# Substitutions in an antibody Fv designed against an antibiotic biosynthesis monooxygenase

The target was an antibiotic biosynthesis monooxygenase from an Alphaproteobacteria bacterium.

Target sequence: MGGEPMLIVTGEIEIDPAAAEALRAAALPMMEATAREPGCRFYRFYQDVGRPGVFRVYEEWESQADLDAHMTTPHMAEWRRALGEIGVRRRQVRILSGATVREL

Starting design: VH: EVQLVESGGGLVQPGGSLRLSCAASGFTFSEYPFHWVRQAPGKGLEWVAYINLEFDSTSYADSVKGRFTISADTSKNTAYLQMNSLRAEDTAVYYCARGLRYRKFVFGYWGQGTLVTVSS VL: DIQMTQSPSSLSASVGDRVTITCRASQSISNALAWYQQKPGKAPKLLIYSASKLQSGVPSRFSGSRSGTDFTLTISSLQPEDFATYYCQQLYYSSPTLTFGQGTKVEIK

In silico complex, binder last:
């Protein structure tokens, strides 16, 4: 039985750099709640070292069904509300499928 | 191999204090939340607390809030449970637990337990 | 807090019997439920996670299922090593606590 394909979700969001602390405050509880979801393998935001208003999300999900369920959680609803208050200038997030994992 | 070794249990008077340790090895300490689970003699399992270093968070069961403090020292790969204002009902075997790699709140790894007896 | 009502509190069974243990959550917890086995003097051992996924090394006679807020652990054909106490645990992502059921002791008839 071949392994279920893992999904990788990654992309950038851009905000006013002055709002970075507000984004951090909203993201920490959202990341912790998401990491507890049964199908979530990894979920984190990273701030771009050269562009303080740019953040990259990196996510690993066991299945599309798990990712679909994630979109309906209360913590995702709160995250969307928080991003609305912060103001997102640009967003590009992609789903990558068919990845396999090898350690270096 | 993943190992969790509890220590610091013993006999203590009501109102006293005790600190439990959970020494961890075989994995990256800061990547996992650590949990304490206790079991009173002849009774079921009760989750007590967790610390999650990845997200700077802790949580406690209502029965221990304000009396117990969970902490960790990453330089020693050790989690701690500081227990103050101990009561007879805190008598239990205390287990340290760690989750699975991809289900970090599912307790796949347990220590052997350390006995705490609160008695006059 | 999310309460887990586990039943029965004990049962007697013979080798070869089909055994069913249930837990009911006080609210929806999705599939965020695990089952553990514990023998006297030992730490618990994980059997089932995500309601129905079998942990590596656990015999296939163990299975888990969910219907709404009702969760079931089934042992299809009880073996001598299965006489133990079984616990469910909720680990729902929005719960600040991780509640166990009260346990079910499976004894030799």
């Amino acid at each position: 039985m071949g392994g279920e394909p893992m999904l990788i979700v990654t992309g950038e969001i851009e905000i006013d750099p002055a709002a970075a602390e507000a984004l951090r405050a909203a993201a920490l509880p959202m990341m912790e709640a998401t990491a507890r979801e049964p199908g979530c393998r990894f979920y984190r935001f990273y701030q771009d070292v050269g562009r303080p208003g740019v953040f990259r999300v990196y996510e690993e999900w066991e299945s599309q069904a798990d990712l679909d369920a994630h979109m309906t959680t209360p913590h995702m609803a709160e995250w969307r509300r928080a991003l609305g208050e912060i103001g997102v200038r640009r967003r590009q997030v992609r789903i990558l499928s068919g990845a396999t994992v090898r350690e270096l | 191999e993943v190992q969790l070794v509890e220590s610091g249990g013993g006999l203590v008077q009501p109102g006293g204090s005790l600190r439990l340790s959970c020494a961890a090895s075989g994995f990256t300490f800061s990547e996992y939340p650590f949990h304490w689970v206790r079991q009173a003699p002849g009774k079921g399992l009760e989750w007590v607390a967790y610390i999650n270093l990845e997200f700077d968070s802790t949580s406690y069961a209502d029965s221990v809030k304000g009396r117990f403090t969970i902490s960790a020292d990453t330089s020693k790969n050790t989690a701690y449970l500081q227990m103050n204002s101990l009561r007879a009902e805190d008598t239990a075997v205390y287990y340290c637990a760690r989750g699975l790699r991809y289900r970090k709140f599912v307790f796949g790894y347990w220590g052997q337990g350390t006995l705490v007896t609160v008695s006059s | 807090d999310i309460q887990m009502t586990q039943s029965p509190s004990s049962l007697s069974a013979s080798v070869g019997d089909r055994v069913t243990i249930t837990c009911r959550a006080s609210q929806s917890i999705s599939n965020a439920l695990a089952w553990y086995q514990q023998k006297p003097g030992k730490a618990p051992k994980l059997l089932i996670y995500s309601a129905s996924k079998l942990q590596s090394g656990v015999p296939s006679r163990f299975s888990g299922s969910r219907s709404g807020t009702d969760f079931t652990l089934t042992i299809s054909s009880l073996q001598p090593e299965d006489f133990a106490t079984y616990y469910c645990q909720q680990l729902y992502y929005s719960s600040p606590t991780l509640t166990f059921g009260q346990g079910t002791k499976v004894e030799i008839k």

All structures and effects on binding described here were computed by a structure prediction model, so they are presumably reasonable estimates but not measurements.

## CDR-H2 and the helix bearing E32

The first design carried H:F55Y and was predicted to be neutral. (H: and L: mark the heavy and light chains, unprefixed residues belong to the target, and each chain is numbered sequentially.) In CDR-H2, H:F55 had rested against M31, E32 and A35 on a target helix. Tyrosine kept these contacts and added a hydrogen bond to the backbone of Y43, while H:N52 came to lie against E32. The site evidently had room for a hydroxyl but gained little from it, and the starting design remained the running best.

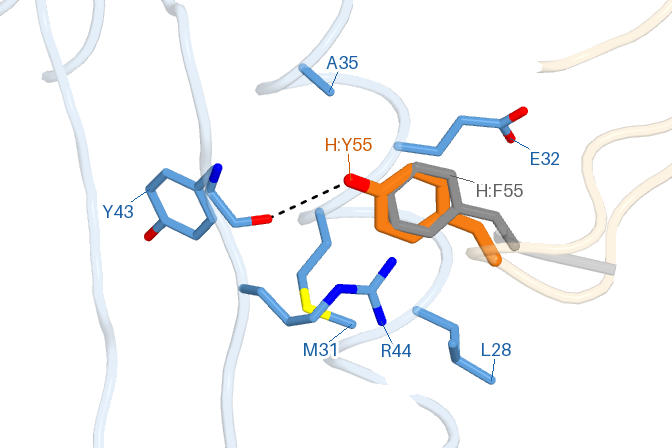
H:F55Y near L28, M31, E32, A35, Y43 and R44, with the old side chain in gray, the new one in orange and target residues in blue. Here and below, any dashes link polar atoms that lie close in one sampled model; only those that persist from model to model count as bonds in the text.

The paired substitutions H:E54Q and H:F55N were strongly disfavored by the calculation. H:E54 had formed a salt bridge with R44, next to the ring of H:F55 on the helix. With both replaced by neutral amides, the Fv could no longer be placed reliably on the target. The loss of the charge, the ring or both could have been responsible, and neither substitution was kept.

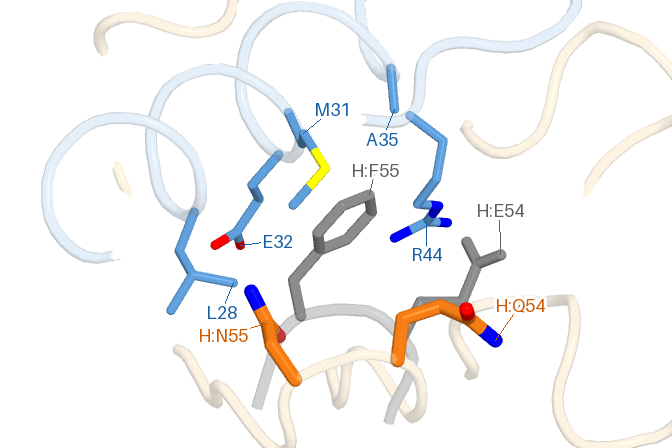
H:E54Q and H:F55N with L28, M31, E32, A35 and R44.

## CDR-H3 and the light chain, from R36 to R41

Combining H:Y102D with H:F105W in CDR-H3 was predicted to strengthen binding. H:Y102 had lain against R41, whereas the shorter aspartate only grazed C40 and R41. At H:105, tryptophan retained the contact that phenylalanine had made with R36 and also reached A35. Elsewhere, H:F55 picked up L28, and H:R103 settled against E62 while coming close to the like-charged R41. A broader ring over R36 and an acidic group near R41 were both chemically plausible gains, but their contributions could not be separated. This design became the running best.

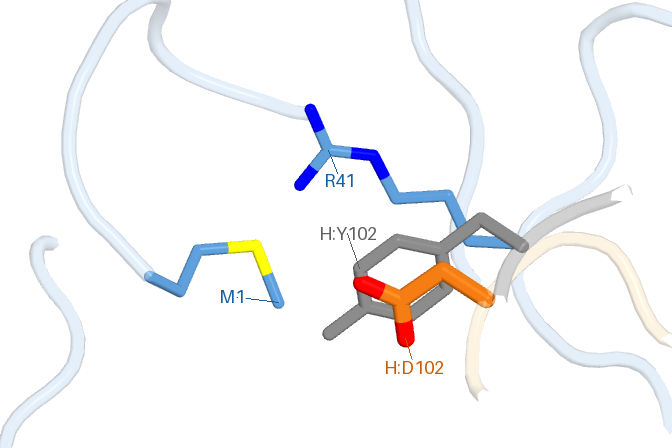
H:Y102D with M1 and R41.

The conservative CDR-L1 substitution L:S30T was computed to be favorable. Serine and threonine each made only marginal contact with P38, so the local contacts did not explain the gain. In CDR-L3, however, L:Y93 now also leaned on E37, which suggested that the added methyl group may have acted indirectly on the seating of the light chain. The threonine was carried forward.

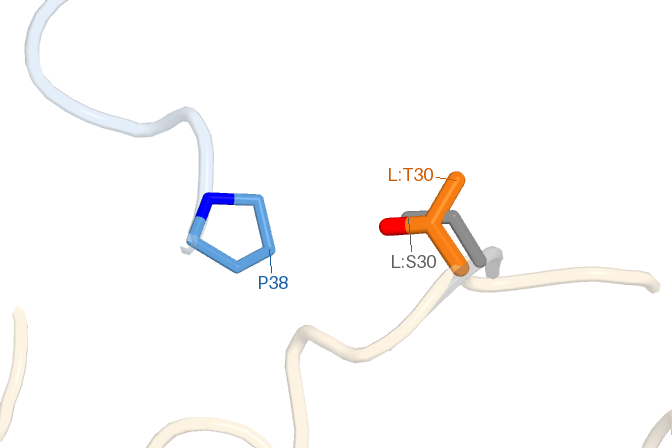
L:S30T beside P38.

Further along the same loop, L:A32S was predicted to be neutral. The alanine had just brushed P38, and the serine brushed both P38 and R36 without forming a hydrogen bond to either. Either small side chain apparently fitted here, and the running best kept its alanine.

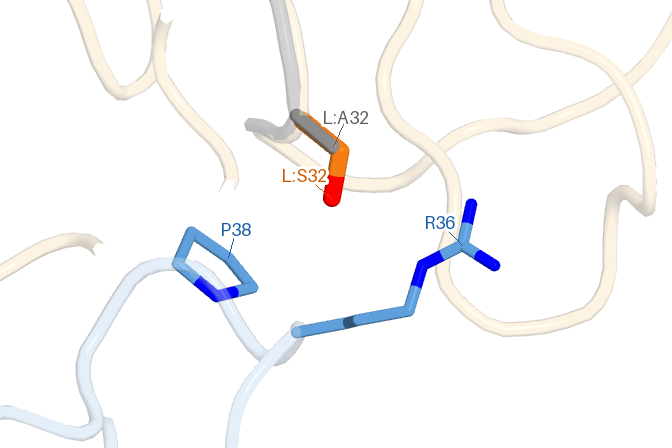
L:A32S with R36 and P38.

The design bearing L:Y93R was far inferior by the score. From CDR-L3, the tyrosine had spread across R36, E37, T73 and H75, bridging two separate stretches of the target. Arginine still lay against R36 and T73, and its backbone hydrogen-bonded to R36, but the contacts with E37 and H75 were gone. A flexible cation was probably a poor replacement for a flat ring, especially beside the positive charge of R36. The tyrosine stayed.

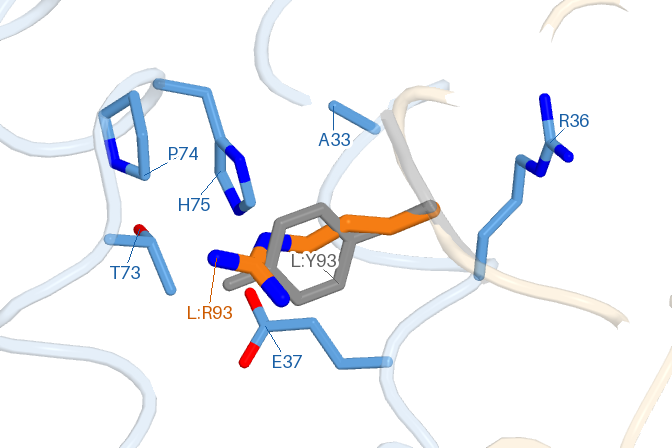
L:Y93R among A33, R36, E37, T73, P74 and H75.

In CDR-H3, H:R103S was predicted to be beneficial. The arginine had appeared well engaged, lying against E62 in a salt bridge and donating a hydrogen bond to the backbone of P38, but it also sat close to R41. Serine made no lasting contact with the target. The light chain adjusted as well: L:A32 closed onto P38 and L:K53 gained a salt bridge with D66, although L:S50 lost its hydrogen bond to the P38 backbone. Relief of repulsion from R41, together with these new contacts, may have outweighed what was given up. The serine entered the running best.

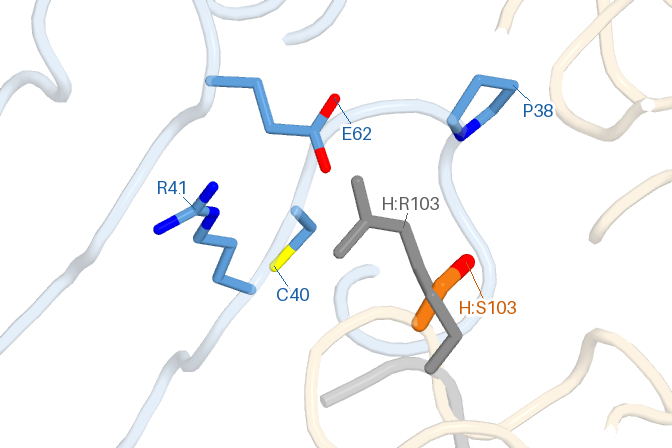
H:R103S with P38, C40, R41 and E62.

At the adjacent position, H:D102N left predicted binding essentially unchanged. In the running best the aspartate now rested on R41, and asparagine did the same. Since the two are nearly identical in shape, the result implied that a negative charge was not essential at H:102. The aspartate was retained.

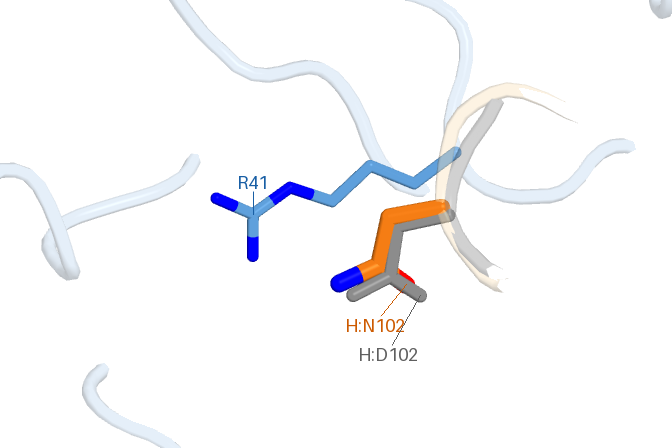
H:D102N beside R41.

## Heavy-chain packing along the helix

Back in CDR-H2, H:F55I was predicted to weaken binding. The phenylalanine of the running best covered L28, M31 and E32, whereas isoleucine reached L28 and E32 but missed M31. New contacts with E32, from H:Y50 (including a hydrogen bond) and H:W105, did not compensate. Given that tyrosine had been tolerated, the helix seemed to prefer a broad aromatic face to a compact branched side chain. The substitution was discarded.

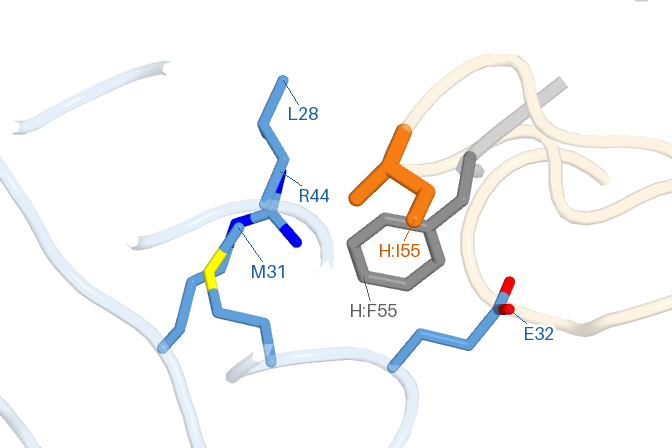
H:F55I with L28, M31, E32 and R44.

Restoring the starting residues through H:D102Y and H:W105F was computed to be unfavorable. Tyrosine lay against R41, as the aspartate had, and also against M1, while phenylalanine took the place of tryptophan on R36. The losses appeared elsewhere: the hydrogen bond from H:N52 to E32, the contact of H:F55 with L28, and the packing of L:K53 against E62. These CDR-H3 positions may therefore have influenced how the whole Fv was seated. The aspartate and tryptophan remained, having again been favored only as a pair.

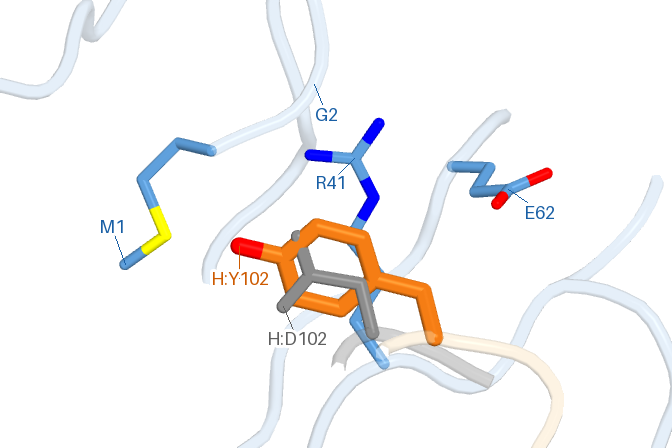
H:D102Y with M1, G2, R41 and E62.

## CDR-L3 around R36

The substitution L:L98Y was disfavored by the calculation. Leucine had only skirted R36, while tyrosine both lay against it and formed a hydrogen bond with it. These added contacts did not account for the poorer result. One possibility was that the larger ring crowded a residue already held by H:W105 and the rest of CDR-L3. The running best kept its leucine.

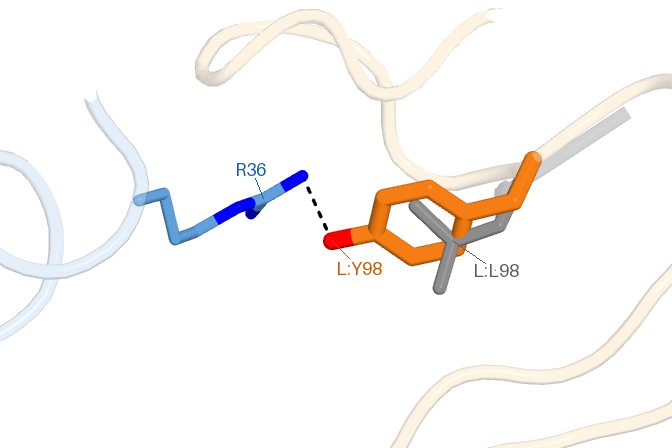
L:L98Y beside R36.

A strongly deleterious effect was predicted for L:S95W. The serine had hydrogen-bonded to R36 through its backbone, but with tryptophan that bond disappeared and only a glancing contact remained. The bulky indole probably could not be accommodated with the loop in its original position, and it was not adopted.

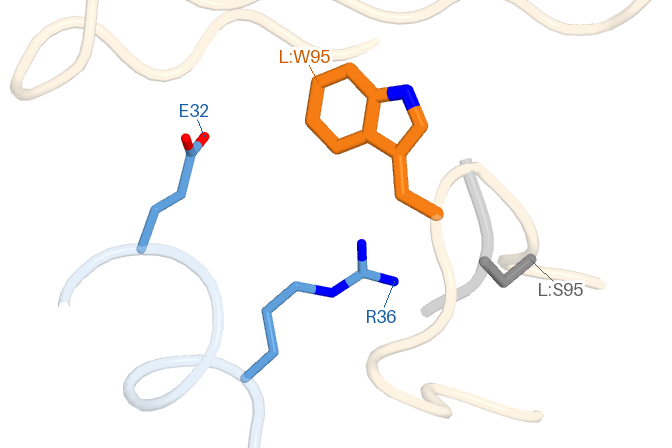
L:S95W with E32 and R36.

## The CDR-H2, CDR-H3 and CDR-L3 contacts with the helix

With H:F55L, the design was far inferior by the score. Leucine preserved the contacts of phenylalanine with M31 and E32 but did not reach L28. A backbone hydrogen bond from H:E54 to R44 appeared, as did contacts of H:W105 with A35 and of L:Y93 with A33, without offsetting the loss. Like isoleucine, leucine covered only part of the patch, which suggested that hydrophobicity alone was insufficient, although the contacts did not show why it fared worse than its isomer. The phenylalanine was kept.

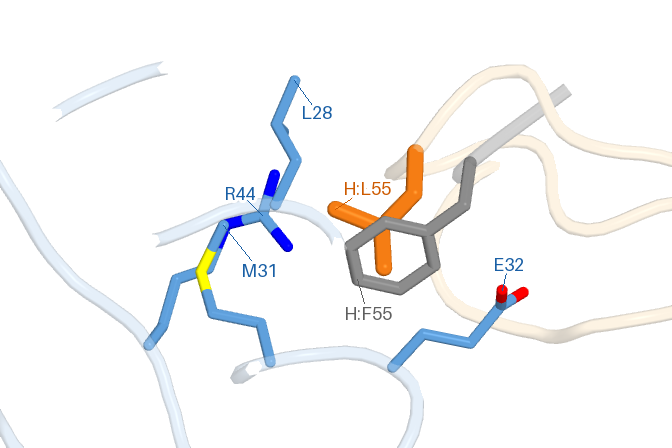
H:F55L with L28, M31, E32 and R44.

In CDR-H3, H:W105R was predicted to weaken binding severely. Tryptophan had lain against R36, and the arginine variant yielded no dependable model of the complex. Aromatic rings associate well with arginine side chains, so the substitution presumably exchanged a favorable contact for repulsion between like charges. The running best was unchanged.

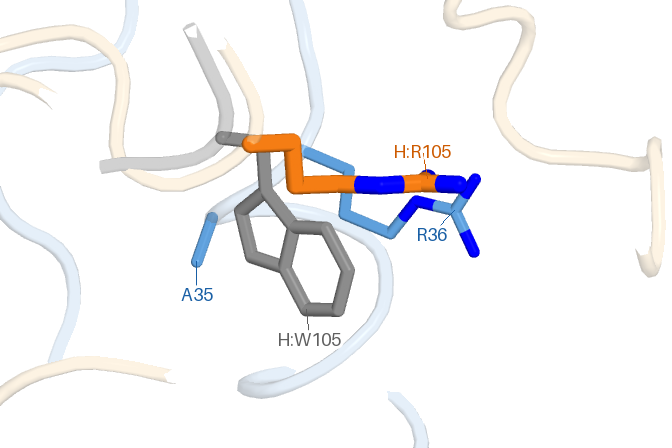
H:W105R with A35 and R36, the variant being laid onto the pose of the earlier design.

The CDR-H2 substitution H:N52K was computed to be highly unfavorable. Asparagine had hydrogen-bonded to E32, and lysine instead lay against that glutamate and formed a salt bridge. L:Y93 gained a backbone hydrogen bond to R36, but H:S57 lost its hydrogen bond to E32. Although its charge was complementary, the long lysine may have disrupted the arrangement of short polar side chains around the carboxylate. It was not carried forward.

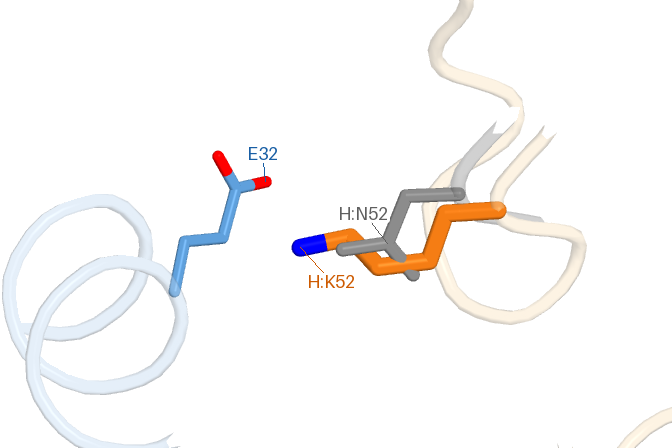
H:N52K beside E32.

Together, H:F55R and H:W105F were strongly disfavored by the calculation. The original residues had covered L28, M31 and E32, and R36, respectively, and without them no trustworthy placement of the Fv emerged. Phenylalanine at H:105 had supported a complex in earlier designs, which cast suspicion on the arginine placed over a largely nonpolar patch, but this design did not isolate its effect. Both substitutions were set aside.

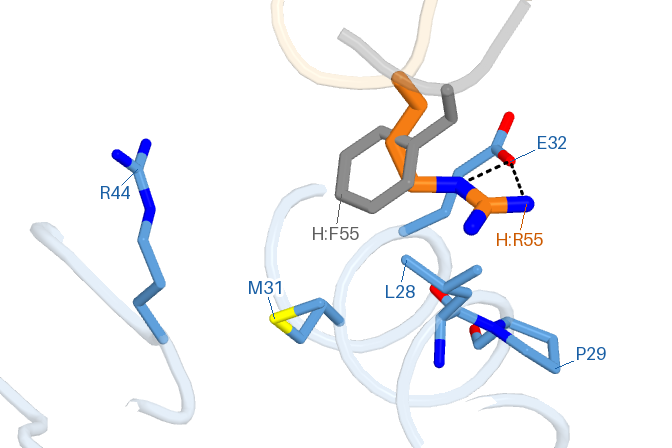
H:F55R with L28, P29, M31, E32 and R44.

In CDR-L3, L:S95F was predicted to be strongly deleterious. The backbone hydrogen bond to R36 survived the change from serine to phenylalanine, but L:Y93 lost its contact with P74. Loss of that hydrogen bond therefore could not be the common explanation for the two aromatic variants at L:95. More probably, a large side chain there disturbed the fit of the loop. The serine was retained.

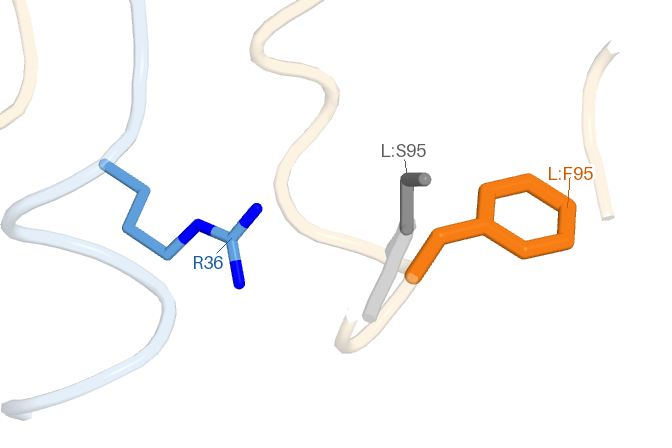
L:S95F beside R36.

## What the target asked of a binder

The best design overall was the one obtained with H:R103S, which also carried H:Y102D, H:F105W and L:S30T. It was far superior to the starting design by the score, and its interface was predicted with confidence.

Final design: VH: EVQLVESGGGLVQPGGSLRLSCAASGFTFSEYPFHWVRQAPGKGLEWVAYINLEFDSTSYADSVKGRFTISADTSKNTAYLQMNSLRAEDTAVYYCARGLRDSKWVFGYWGQGTLVTVSS VL: DIQMTQSPSSLSASVGDRVTITCRASQSITNALAWYQQKPGKAPKLLIYSASKLQSGVPSRFSGSRSGTDFTLTISSLQPEDFATYYCQQLYYSSPTLTFGQGTKVEIK

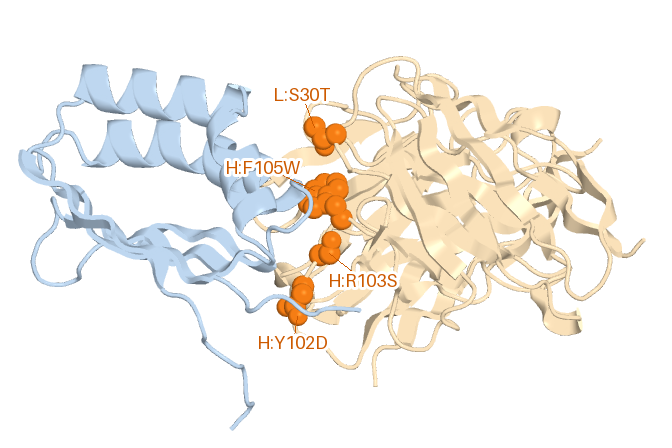
The whole final complex, with the target in pale blue, the binder in pale orange and the side chains that differ from the start as orange spheres.

The predictions favored an interface centered on R36 and the helix leading to it, supported by three aromatic side chains. H:55 needed phenylalanine or tyrosine over the patch around M31 and E32. H:105 was best served by a ring against R36, with tryptophan preferred in combination with aspartate at H:102, where asparagine did about as well. L:Y93 spanned R36, E37, T73, P74 and H75, while the backbones of L:Y92 and L:S95 hydrogen-bonded to R36.

Around this core, the predictions favored short polar residues, with H:N52 and H:S57 hydrogen-bonding to E32 and serine at H:103. Near P38, which L:N31 and L:A32 contacted, threonine was preferred at L:30 and either alanine or serine suited L:32. Salt bridges joined H:E54 to R44, H:R101 to E103, and L:K53 to E62 and D66, although none of these binder residues was tested alone.

The calculation disfavored arginine in place of the rings beside R36 or at H:103 near R41, aliphatic side chains at H:55, lysine at H:52, and aromatic bulk at L:95 or L:98. An added hydrogen bond or salt bridge was no assurance of stronger predicted binding, and the favored designs were those that preserved the aromatic packing and kept the neighboring side chains compact.